# Antibody Fv variants against a bacterial CPCC domain protein

The target was a bacterial cysteine-rich CPCC domain-containing protein.

Target sequence: MMKKGEYLCPCCMNYSLSTEREYEVCSICGWEDDPVQFDDPDFYGGANQMSLNDARKCFEKYTNINCKKIKA

Starting Fv, numbered sequentially along each chain: VH: EVQLVESGGGLVQPGRSLRLSCTASGFTFSDYNMSWVRQAPGKGLEWVAEIRYLILNYHTEYAESVKGRFTISRDDSKSIVYLQMNSLRTEDTALYYCTRVSRLKRKRGKQKSLAMDVWGKGTTVTVSS VL: DIQMTQSPSSVSASVGDRVTITCRASQSRYYLLNWYQQKPGKAPKLLIYAASSLQSGVPSRFSGSGSGTDFTLTISSLQPEDFASYFCQQALKPPWTFGGGTKVEME

Predicted complex (target, then binder):
């Protein structure tokens, strides 16, 4: 049947999330899917120490760049 | 035990440069973002600059008032954050605090926020003719 | 930039008084606001984060409330050690802006 990773991680765009907007940590890039940063991708406040848009700049859609996991 | 100690302040003439240092101890320095916040005499608090830790690619941010003049950097092997201040102006006169930025979980729920949870005692910069 | 409007700029109060300080963010939709206390001659200290969460070691007479653009810090019964300046700070995005501060001083 379906795999638990059917939702796209908004940071790295891999199918690595089982839910959306529920503080799930992406197993690939380490982005924590905080509803605040999901809804307002320029906000730094919330679960991650950078905005979603800044984190996206660190990651290409299909490749990791020199950005490591995004967690404290 | 957790401690931030600033140094390098002094009296300088406008147009000159000064480099501040902040030495951290009692925590894993390399895991934290660090900021500088300043306070002019008798005035409020003004955020100056922030540097992210290695996992966030040491990304930096600056207040508009200091962009192009100030540079924040860090040396994780020595647990030091620096603020290089070039082209100093009289309005840069202030007590400069080093701060640790932490991700803190709300007491209830899953929500988190960033806050400056550790402050140094500050180092004074006076820019005067 | 998110502007923070803090009021009042000062308050004269006596021990035992209830003190209320307000902070308004020019653009905000969440709970992302911190409060700091600064005693004379000392560095600021984190008091409340995420609008309403007390930092470790902060007495329960301090409380924070609000969301969106309007936030309040309340001291339910002022103590001698509470005479200080208080600053709000938005935690939404850089530049991390502070309110202008409120000085709580002895009447």
């Amino acid at each position: 049947m379906m795999k638990k990773g059917e939702y796209l991680c908004p940071c790295c765009m891999n199918y690595s999330l089982s839910t959306e907007r529920e503080y799930e940590v992406c197993s690939i890039c380490g982005w924590e899917d905080d509803p605040v940063q999901f809804d307002d991708p320029d906000f730094y406040g919330g679960a991650n120490q950078m905005s979603l848009n800044d984190a996206r700049k660190c990651f290409e859609k299909y490749t990791n760049i020199n950005c490591k996991k995004i967690k404290a | 035990e957790v401690q931030l100690v600033e140094s390098g302040g002094g009296l300088v003439q406008p147009g000159r440069s000064l480099r501040l240092s902040c030495t951290a101890s009692g925590f894993t320095f390399s895991d934290y973002n660090m900021s500088w916040v300043r306070q002019a005499p008798g005035k409020g608090l003004e955020w100056v600059a922030e540097i992210r830790y290695l996992i966030l690619n040491y990304h930096t941010e600056y207040a508009e008032s200091v962009k192009g003049r100030f540079t924040i950097s860090r040396d994780d092997s020595k647990s030091i954050v620096y603020l290089q201040m070039n082209s100093l102006r009289t309005e840069d006169t202030a007590l400069y605090y080093c701060t640790r930025v932490s991700r803190l979980k709300r007491k209830r729920g899953k929500q988190k926020s960033l806050a400056m949870d550790v402050w140094g005692k500050g180092t004074t910069v006076t820019v005067s003719s | 930039d998110i502007q923070m409007t803090q009021s009042p700029s000062s308050v004269s109060a006596s021990v035992g008084d209830r003190v209320t300080i307000t902070c308004r963010a020019s653009q905000s939709r969440y709970y992302l606001l911190n409060w700091y206390q600064q005693k004379p001659g000392k560095a600021p200290k984190l008091l409340i984060y995420a609008a309403s969460s007390l930092q470790s070691g902060v007495p329960s007479r301090f409380s924070g409330s609000g969301s969106g653009t309007d936030f309040t810090l309340t001291i339910s019964s002022l103590q001698p050690e509470d005479f200080a300046s208080y600053f709000c700070q938005q935690a939404l995005k850089p530049p991390w802006t502070f309110g202008g501060g409120t000085k709580v001083e002895m009447e």

All structures and binding effects described here were computed predictions, not measurements.

## Design 1

The first design carried VL p.Tyr31Ile + p.Pro94Trp. The starting Fv, the initial incumbent, could not be placed reliably on the target, so neither original residue had assignable contacts. With these substitutions, predicted binding came out weaker. The variant's placement was also uncertain, leaving the decline unexplained, and both were dropped.

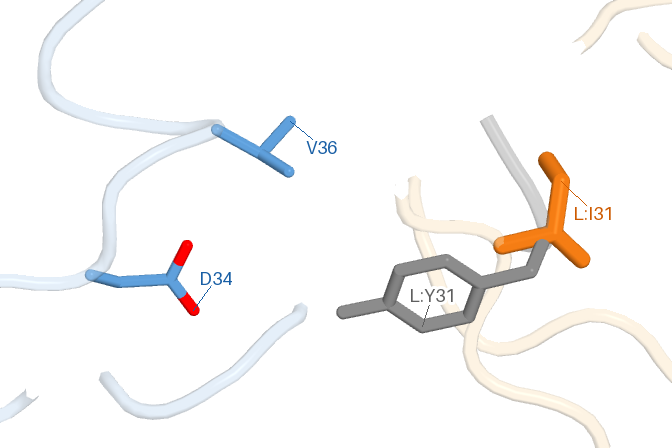
VL p.Tyr31Ile, with the old side chain in gray, the new one in orange, and target Asp34 and Val36 in blue. Each close-up shows one of several predicted models, with close polar atoms joined by dashes; the discussion ignores those that don't recur across predictions.

## Design 2

VL p.Leu92Pro replaced a CDR-L3 leucine whose partners were likewise undefined. The model suggested that it hindered recognition of the target, and the incumbent stayed. No dependable binding mode emerged. Proline restricts the backbone and removes an amide hydrogen, which may have distorted the loop.

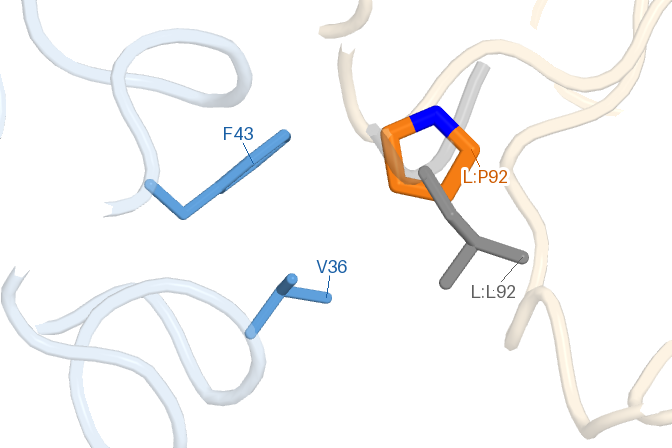
VL p.Leu92Pro with target Val36 and Phe43, the old binder superposed on the new pose.

## Design 3

VL p.Leu32Tyr + p.Leu92Lys exchanged two leucines, neither with established contacts, for an aromatic and a cationic residue. The pair reduced predicted affinity and was discarded. The complex remained poorly defined, so neither a cause nor a responsible position could be identified.

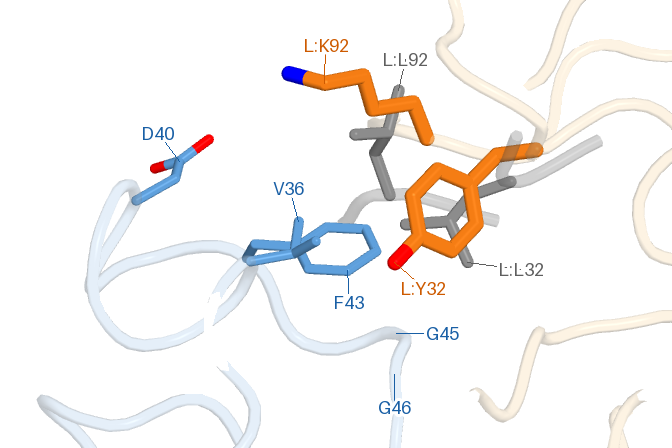
VL p.Leu32Tyr + p.Leu92Lys with target Val36, Asp40, Phe43, Gly45 and Gly46.

## Design 4

VH p.Lys110Tyr replaced a CDR-H3 lysine that had no assignable partner. When it was introduced, the model showed tighter binding, and this design became the incumbent. The Fv now had a credible placement, with VH Tyr110 resting against target Tyr23. Contact between the two aromatic residues may have helped to settle the loop in this background.

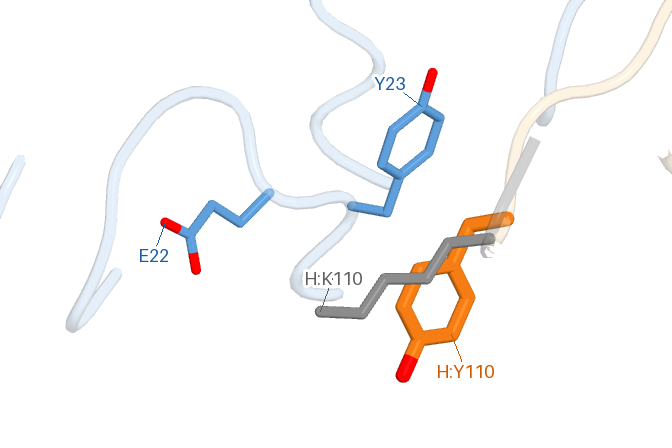
VH p.Lys110Tyr with target Glu22 and Tyr23.

## Design 5

Next came VH p.Arg103Gln + VL p.Leu92Tyr. The arginine had hydrogen-bonded to the backbone of target Tyr44 and Gly46 and leaned on Gln49, while the leucine had lain against target Asp40 and Phe43. The computed verdict for binding was severe impairment, and the pair was rejected. The Fv lost its defined placement. Glutamine, shorter and neutral, may have served the backbone carbonyls poorly, although the two substitutions were not separated.

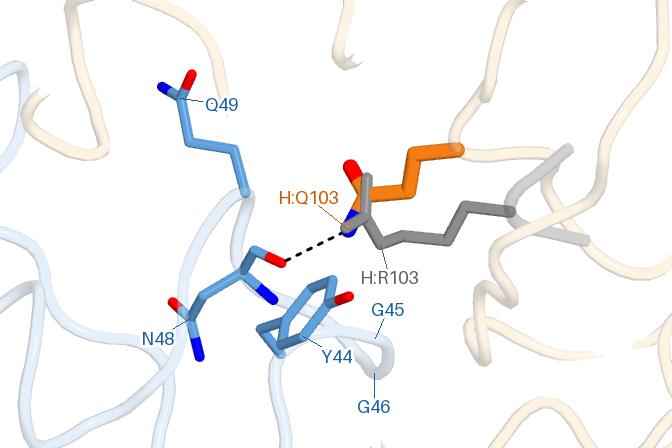
VH p.Arg103Gln with target Tyr44, Gly45, Gly46, Asn48 and Gln49.

## Design 6

VH p.Arg103Tyr changed only the arginine that engaged target Tyr44, Gly46 and Gln49. With tyrosine there, predicted binding came out far weaker than for the incumbent, which was retained. No reliable complex was obtained. A rigid, neutral ring probably could not reproduce the hydrogen bonds of a flexible, charged donor.

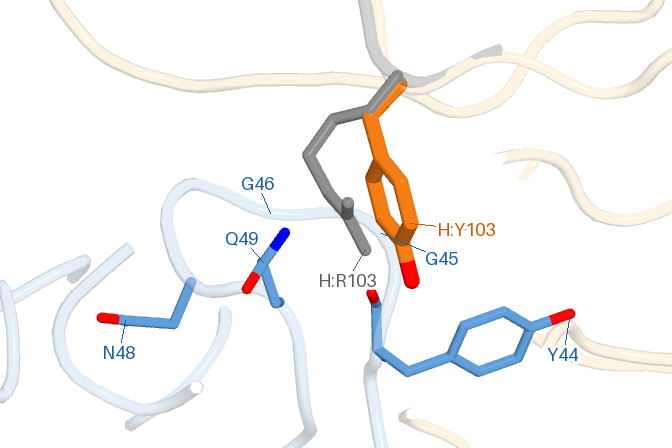
VH p.Arg103Tyr, superposed on the earlier pose, with target Tyr44, Gly45, Gly46, Asn48 and Gln49.

## Design 7

VH p.Tyr53Asn + VL p.Arg29Ile altered a CDR-H2 tyrosine that had only grazed target Gln49 and a CDR-L1 arginine with no persistent target contact. The model suggested that the pair enhanced recognition, and both were carried forward. Neither new residue touched the target consistently in this design, so direct contacts did not explain the gain.

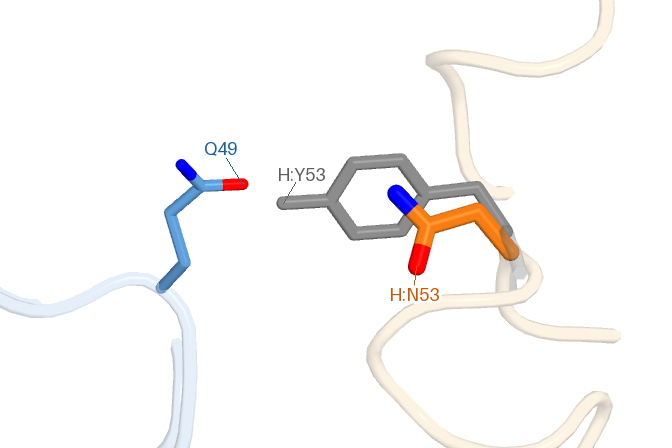
VH p.Tyr53Asn with target Gln49.

## Design 8

In VH p.Gln111Leu + VL p.Leu92His, the outgoing glutamine had brushed target Tyr23, and the outgoing leucine had met target Asp40 and Phe43. The substitutions greatly reduced predicted affinity and were not kept. The binding mode became uncertain. Polar histidine may have suited target Phe43 less well, but the VH change could equally have been responsible.

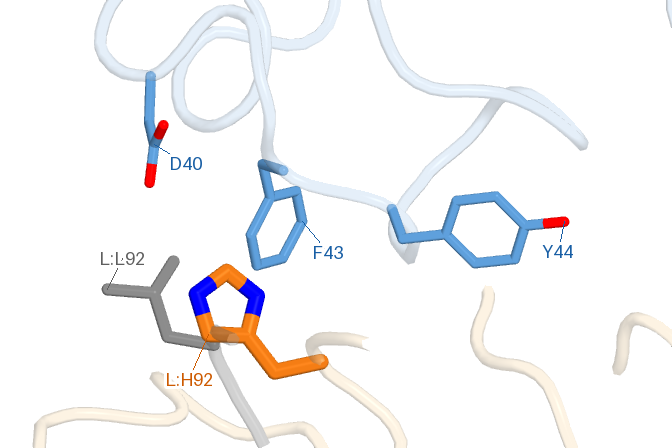
VL p.Leu92His with target Asp40, Phe43 and Tyr44.

## Design 9

VH p.Leu56Tyr + p.Leu114Phe replaced two leucines that both touched target Tyr44. The first, in CDR-H2, also reached target Met50, and the second, in CDR-H3, target Gly45. Introducing the two rings gave much looser modelled binding, and the leucines stayed. The variant could not be positioned with confidence. At least one ring probably crowded the space around target Tyr44.

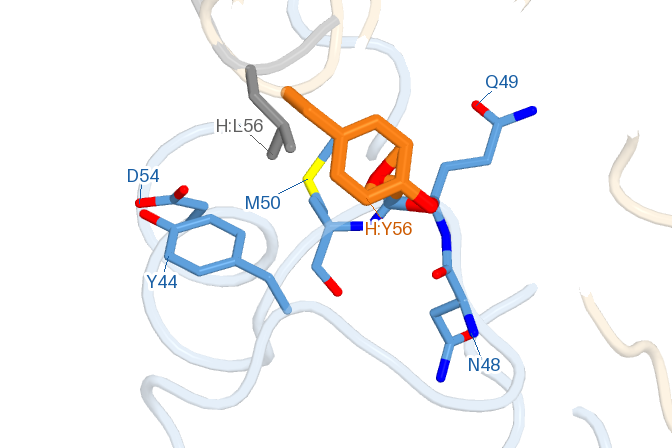
VH p.Leu56Tyr with target Tyr44, Asn48, Gln49, Met50 and Asp54.

## Design 10

VH p.Glu50Leu put a hydrocarbon side chain where a CDR-H2 glutamate had hydrogen-bonded to target Tyr44. The predicted verdict was a large impairment of binding, so the incumbent stood. No trustworthy placement remained. Leucine's side chain cannot accept a hydrogen bond, and it likely deprived the tyrosine hydroxyl of an important partner.

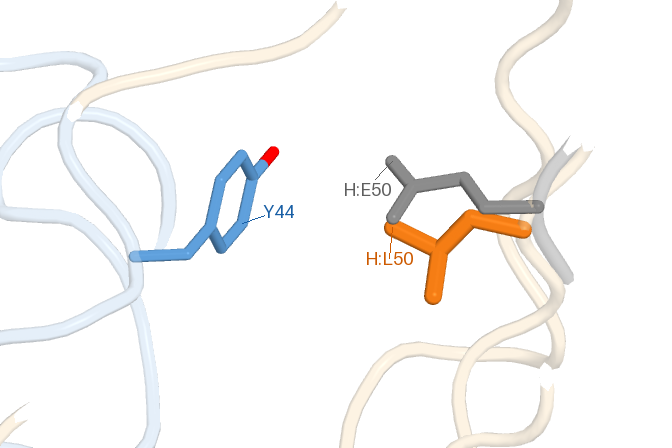
VH p.Glu50Leu with target Tyr44.

## Design 11

This design combined VH p.Arg103Lys + VL p.Leu92Tyr. In the incumbent, the arginine lay against target Gly45 and Gln49 and bonded to the backbone of Gly46 and Ala47, while the leucine touched target Asp40 and Phe43. Predicted binding came out about equal, and the incumbent was kept.

VH Lys103 hydrogen-bonded to the backbone of target Tyr44, Gly46 and Asn48 and lay along Gly45 and Gly46. VL Tyr92 kept the contact with target Phe43 and hydrogen-bonded to Asp40. However, VL Tyr30 lost its hold on target Asp40, and VH Lys112 left target Gly46, so gains and losses may have cancelled. The contrast with design 5, which also contained VL Tyr92, suggested that positive charge mattered at VH position 103, though the backgrounds differed.

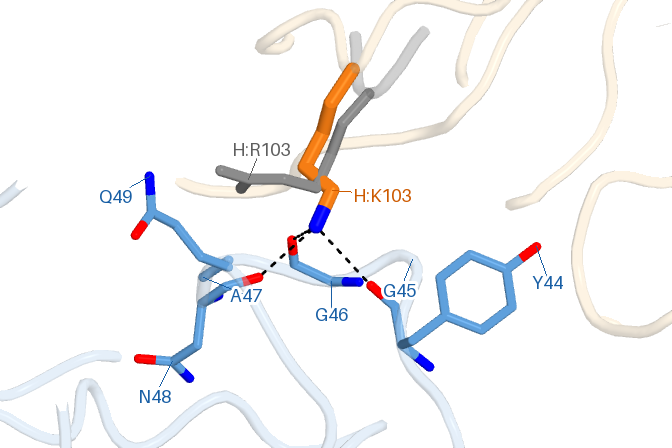
VH p.Arg103Lys with the target segment from Tyr44 to Gln49.

## Design 12

VH p.Ser113Gln lengthened a CDR-H3 residue whose backbone had hydrogen-bonded to that of target Gly45. The model suggested that this strongly hindered recognition, and serine was retained. The glutamine merely skimmed target Gly45, and contacts disappeared between VH Lys112 and target Gly46 and between VL Leu92 and target Asp40. A small side chain was probably needed to let the two backbones approach.

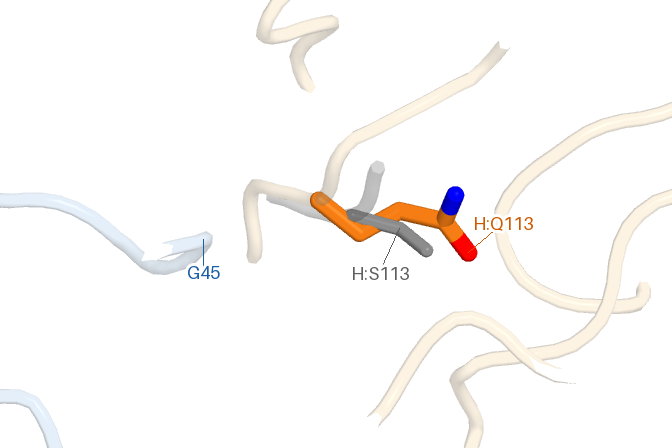
VH p.Ser113Gln with target Gly45.

## Design 13

VH p.Arg103Gln + p.Lys112His replaced two CDR-H3 cations. The arginine had bonded to the backbone of target Gly46 and Ala47, and the lysine had rested on the same two residues. The substitutions sharply reduced predicted affinity and were set aside. The complex was no longer well defined. Loss of charge beside this loop was a plausible cause, but the histidine's share could not be isolated.

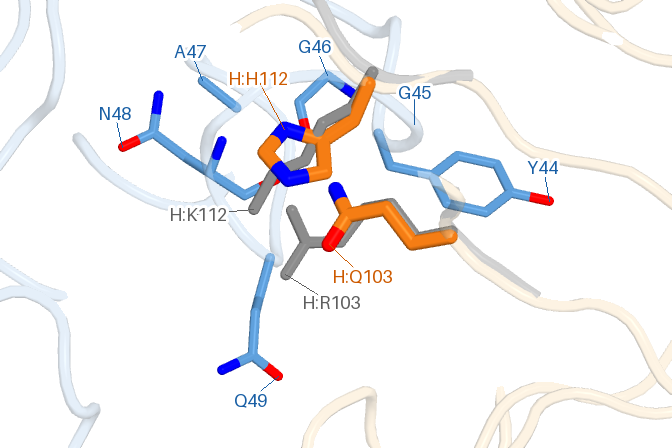
VH p.Arg103Gln + p.Lys112His, superposed on the earlier pose, with target residues Tyr44 to Gln49.

## Design 14

VH p.Tyr110Lys returned the starting residue to the site where tyrosine had met target Tyr23. On its introduction the model showed tighter binding, making this the incumbent. VH Lys110 also lay against target Tyr23, so a ring was not required. Nearby target Glu22 and Glu32 may have favored a cation, but design 4 had shown the opposite preference. The choice apparently depended on the substitutions acquired in design 7, in a way the contacts did not explain.

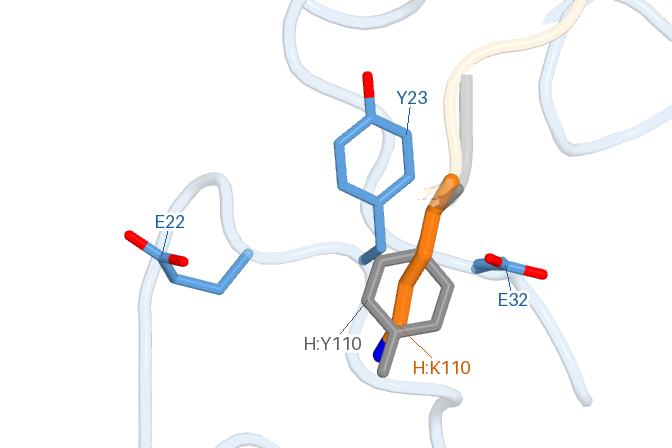
VH p.Tyr110Lys with target Glu22, Tyr23 and Glu32.

## Design 15

VL p.Leu92Ala shortened the side chain lying against target Asp40 and Phe43. The computed verdict for binding was severe impairment, and leucine stayed.

Alanine still touched target Phe43 and formed backbone hydrogen bonds with Tyr44 and Gly45, but the Fv shifted. VH Glu50 and VH Arg52 both lost their hydrogen bonds to target Tyr44, and VH Ile55 moved from target Gln49 to Asn66. New contacts, including a salt bridge from VH Lys112 to target Glu32, did not compensate. Leucine's bulk had probably kept the Fv aligned around target Tyr44.

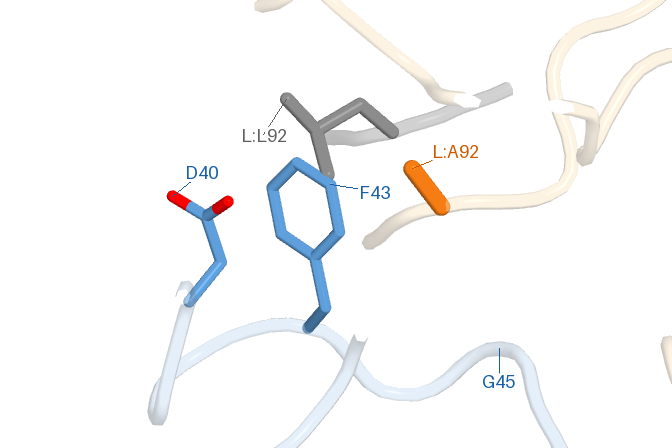
VL p.Leu92Ala with target Asp40, Phe43 and Gly45.

## Design 16

VH p.Ile55Leu + VL p.Leu32Ile exchanged two residues for their isomers. The first had touched target Gln49, and the second target Phe43. With this pair, predicted binding came out stronger than for the incumbent, and both were adopted.

VH Leu55 reached target Asn66 as well as Gln49, while VL Ile32 stayed on target Phe43. VH Lys112 gained contact with target Ala47, and VL Leu92 lost contact with target Asp40. The altered branching may have refined the fit, though neither substitution could be credited alone.

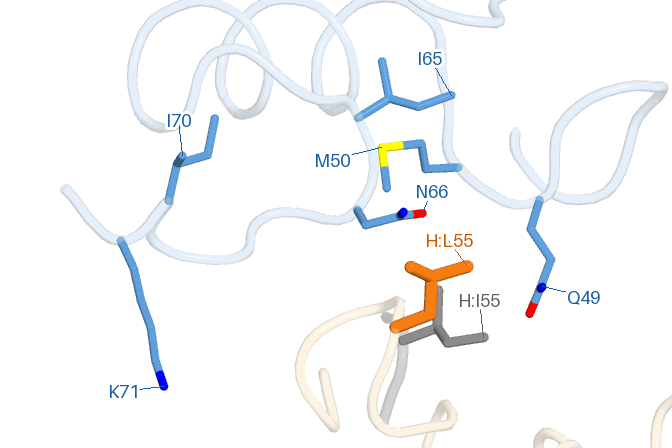
VH p.Ile55Leu with target Gln49, Met50, Ile65, Asn66, Ile70 and Lys71.

## Design 17

VH p.Arg103Gln + VL p.Ile32Phe changed the arginine bonded to the backbone of target Gly46 and Ala47 and the isoleucine beside target Phe43. The model suggested that the pair greatly hindered recognition, and it was rejected. No dependable placement was found. Every design with VH Gln103 had fared similarly, which implicated the glutamine, although it was never tested alone and phenylalanine may have added crowding.

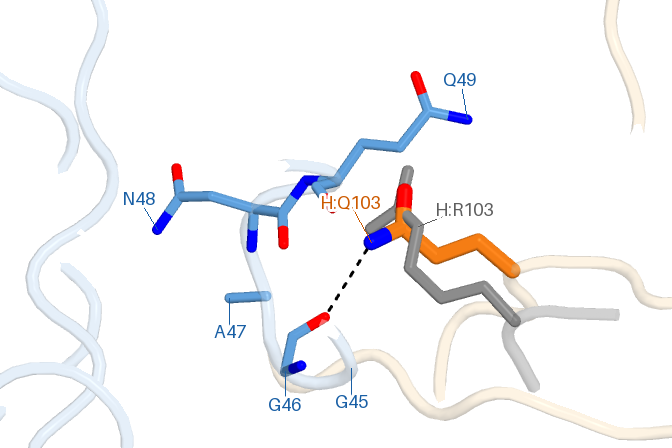
VH p.Arg103Gln with target residues Gly45 to Gln49.

## Design 18

VH p.Arg52Trp replaced a CDR-H2 arginine that both lay against target Tyr44 and hydrogen-bonded to it. The substitution reduced predicted affinity by a wide margin, and the incumbent remained.

Tryptophan touched target Tyr44 without the hydrogen bond. VH Asn53 lost a hydrogen bond it had by then formed with target Gln49, VH Leu56 left target Tyr44, and VH Arg103 left target Gly45. Some contacts appeared, such as VL Pro94 with target Tyr44, but the bulky indole seemed to have disrupted a better arrangement.

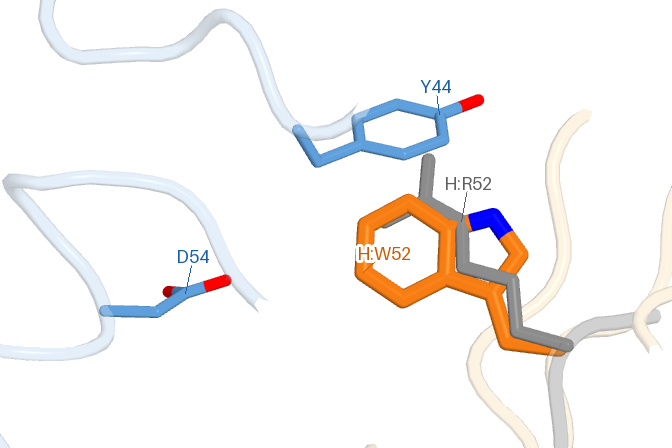
VH p.Arg52Trp with target Tyr44 and Asp54.

## The resulting Fv

Design 16 was the best overall, with a confidently modelled interface and far stronger predicted binding than the start. It differed from the starting Fv by VH p.Tyr53Asn + VH p.Ile55Leu + VL p.Arg29Ile + VL p.Leu32Ile.

Final sequence: VH: EVQLVESGGGLVQPGRSLRLSCTASGFTFSDYNMSWVRQAPGKGLEWVAEIRNLLLNYHTEYAESVKGRFTISRDDSKSIVYLQMNSLRTEDTALYYCTRVSRLKRKRGKQKSLAMDVWGKGTTVTVSS VL: DIQMTQSPSSVSASVGDRVTITCRASQSIYYILNWYQQKPGKAPKLLIYAASSLQSGVPSRFSGSGSGTDFTLTISSLQPEDFASYFCQQALKPPWTFGGGTKVEME

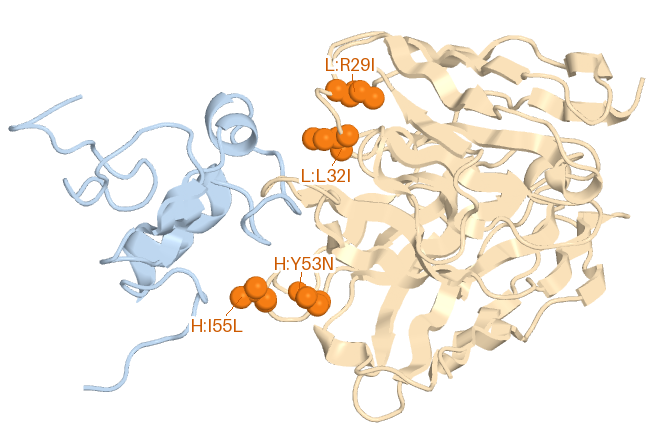
The whole final complex, with the target in pale blue, the binder in pale orange and side chains that differ from the start as orange spheres.

## What the target asked of a binder

The predictions favored a close fit around target Phe43 to Met50, centered on Tyr44. That tyrosine took hydrogen bonds from VH Glu50 and VH Arg52 and nonpolar contacts from VH Leu56, VH Leu114 and VL Trp96. The adjoining target stretch, Gly45 to Ala47, was best served by a flexible cation at VH position 103 and a small residue at VH position 113, with VH Lys112 alongside.

Medium aliphatic side chains, VL Ile32 and VL Leu92, suited target Phe43, although VL Tyr92 was tolerated together with VH Lys103. Farther out, VH Asn53 and VH Leu55 met target Gln49, and VL Tyr30 covered target Val36 and Asp40. Target Tyr23 accepted lysine or tyrosine at VH position 110, with lysine preferred in the later background.

The predictions argued against removing either polar partner of target Tyr44, replacing its two flanking leucines together with rings, neutralizing VH position 103, enlarging VH Ser113, or shrinking VL Leu92. New contacts elsewhere did not make up for disturbing the hydrogen bonds to target Tyr44.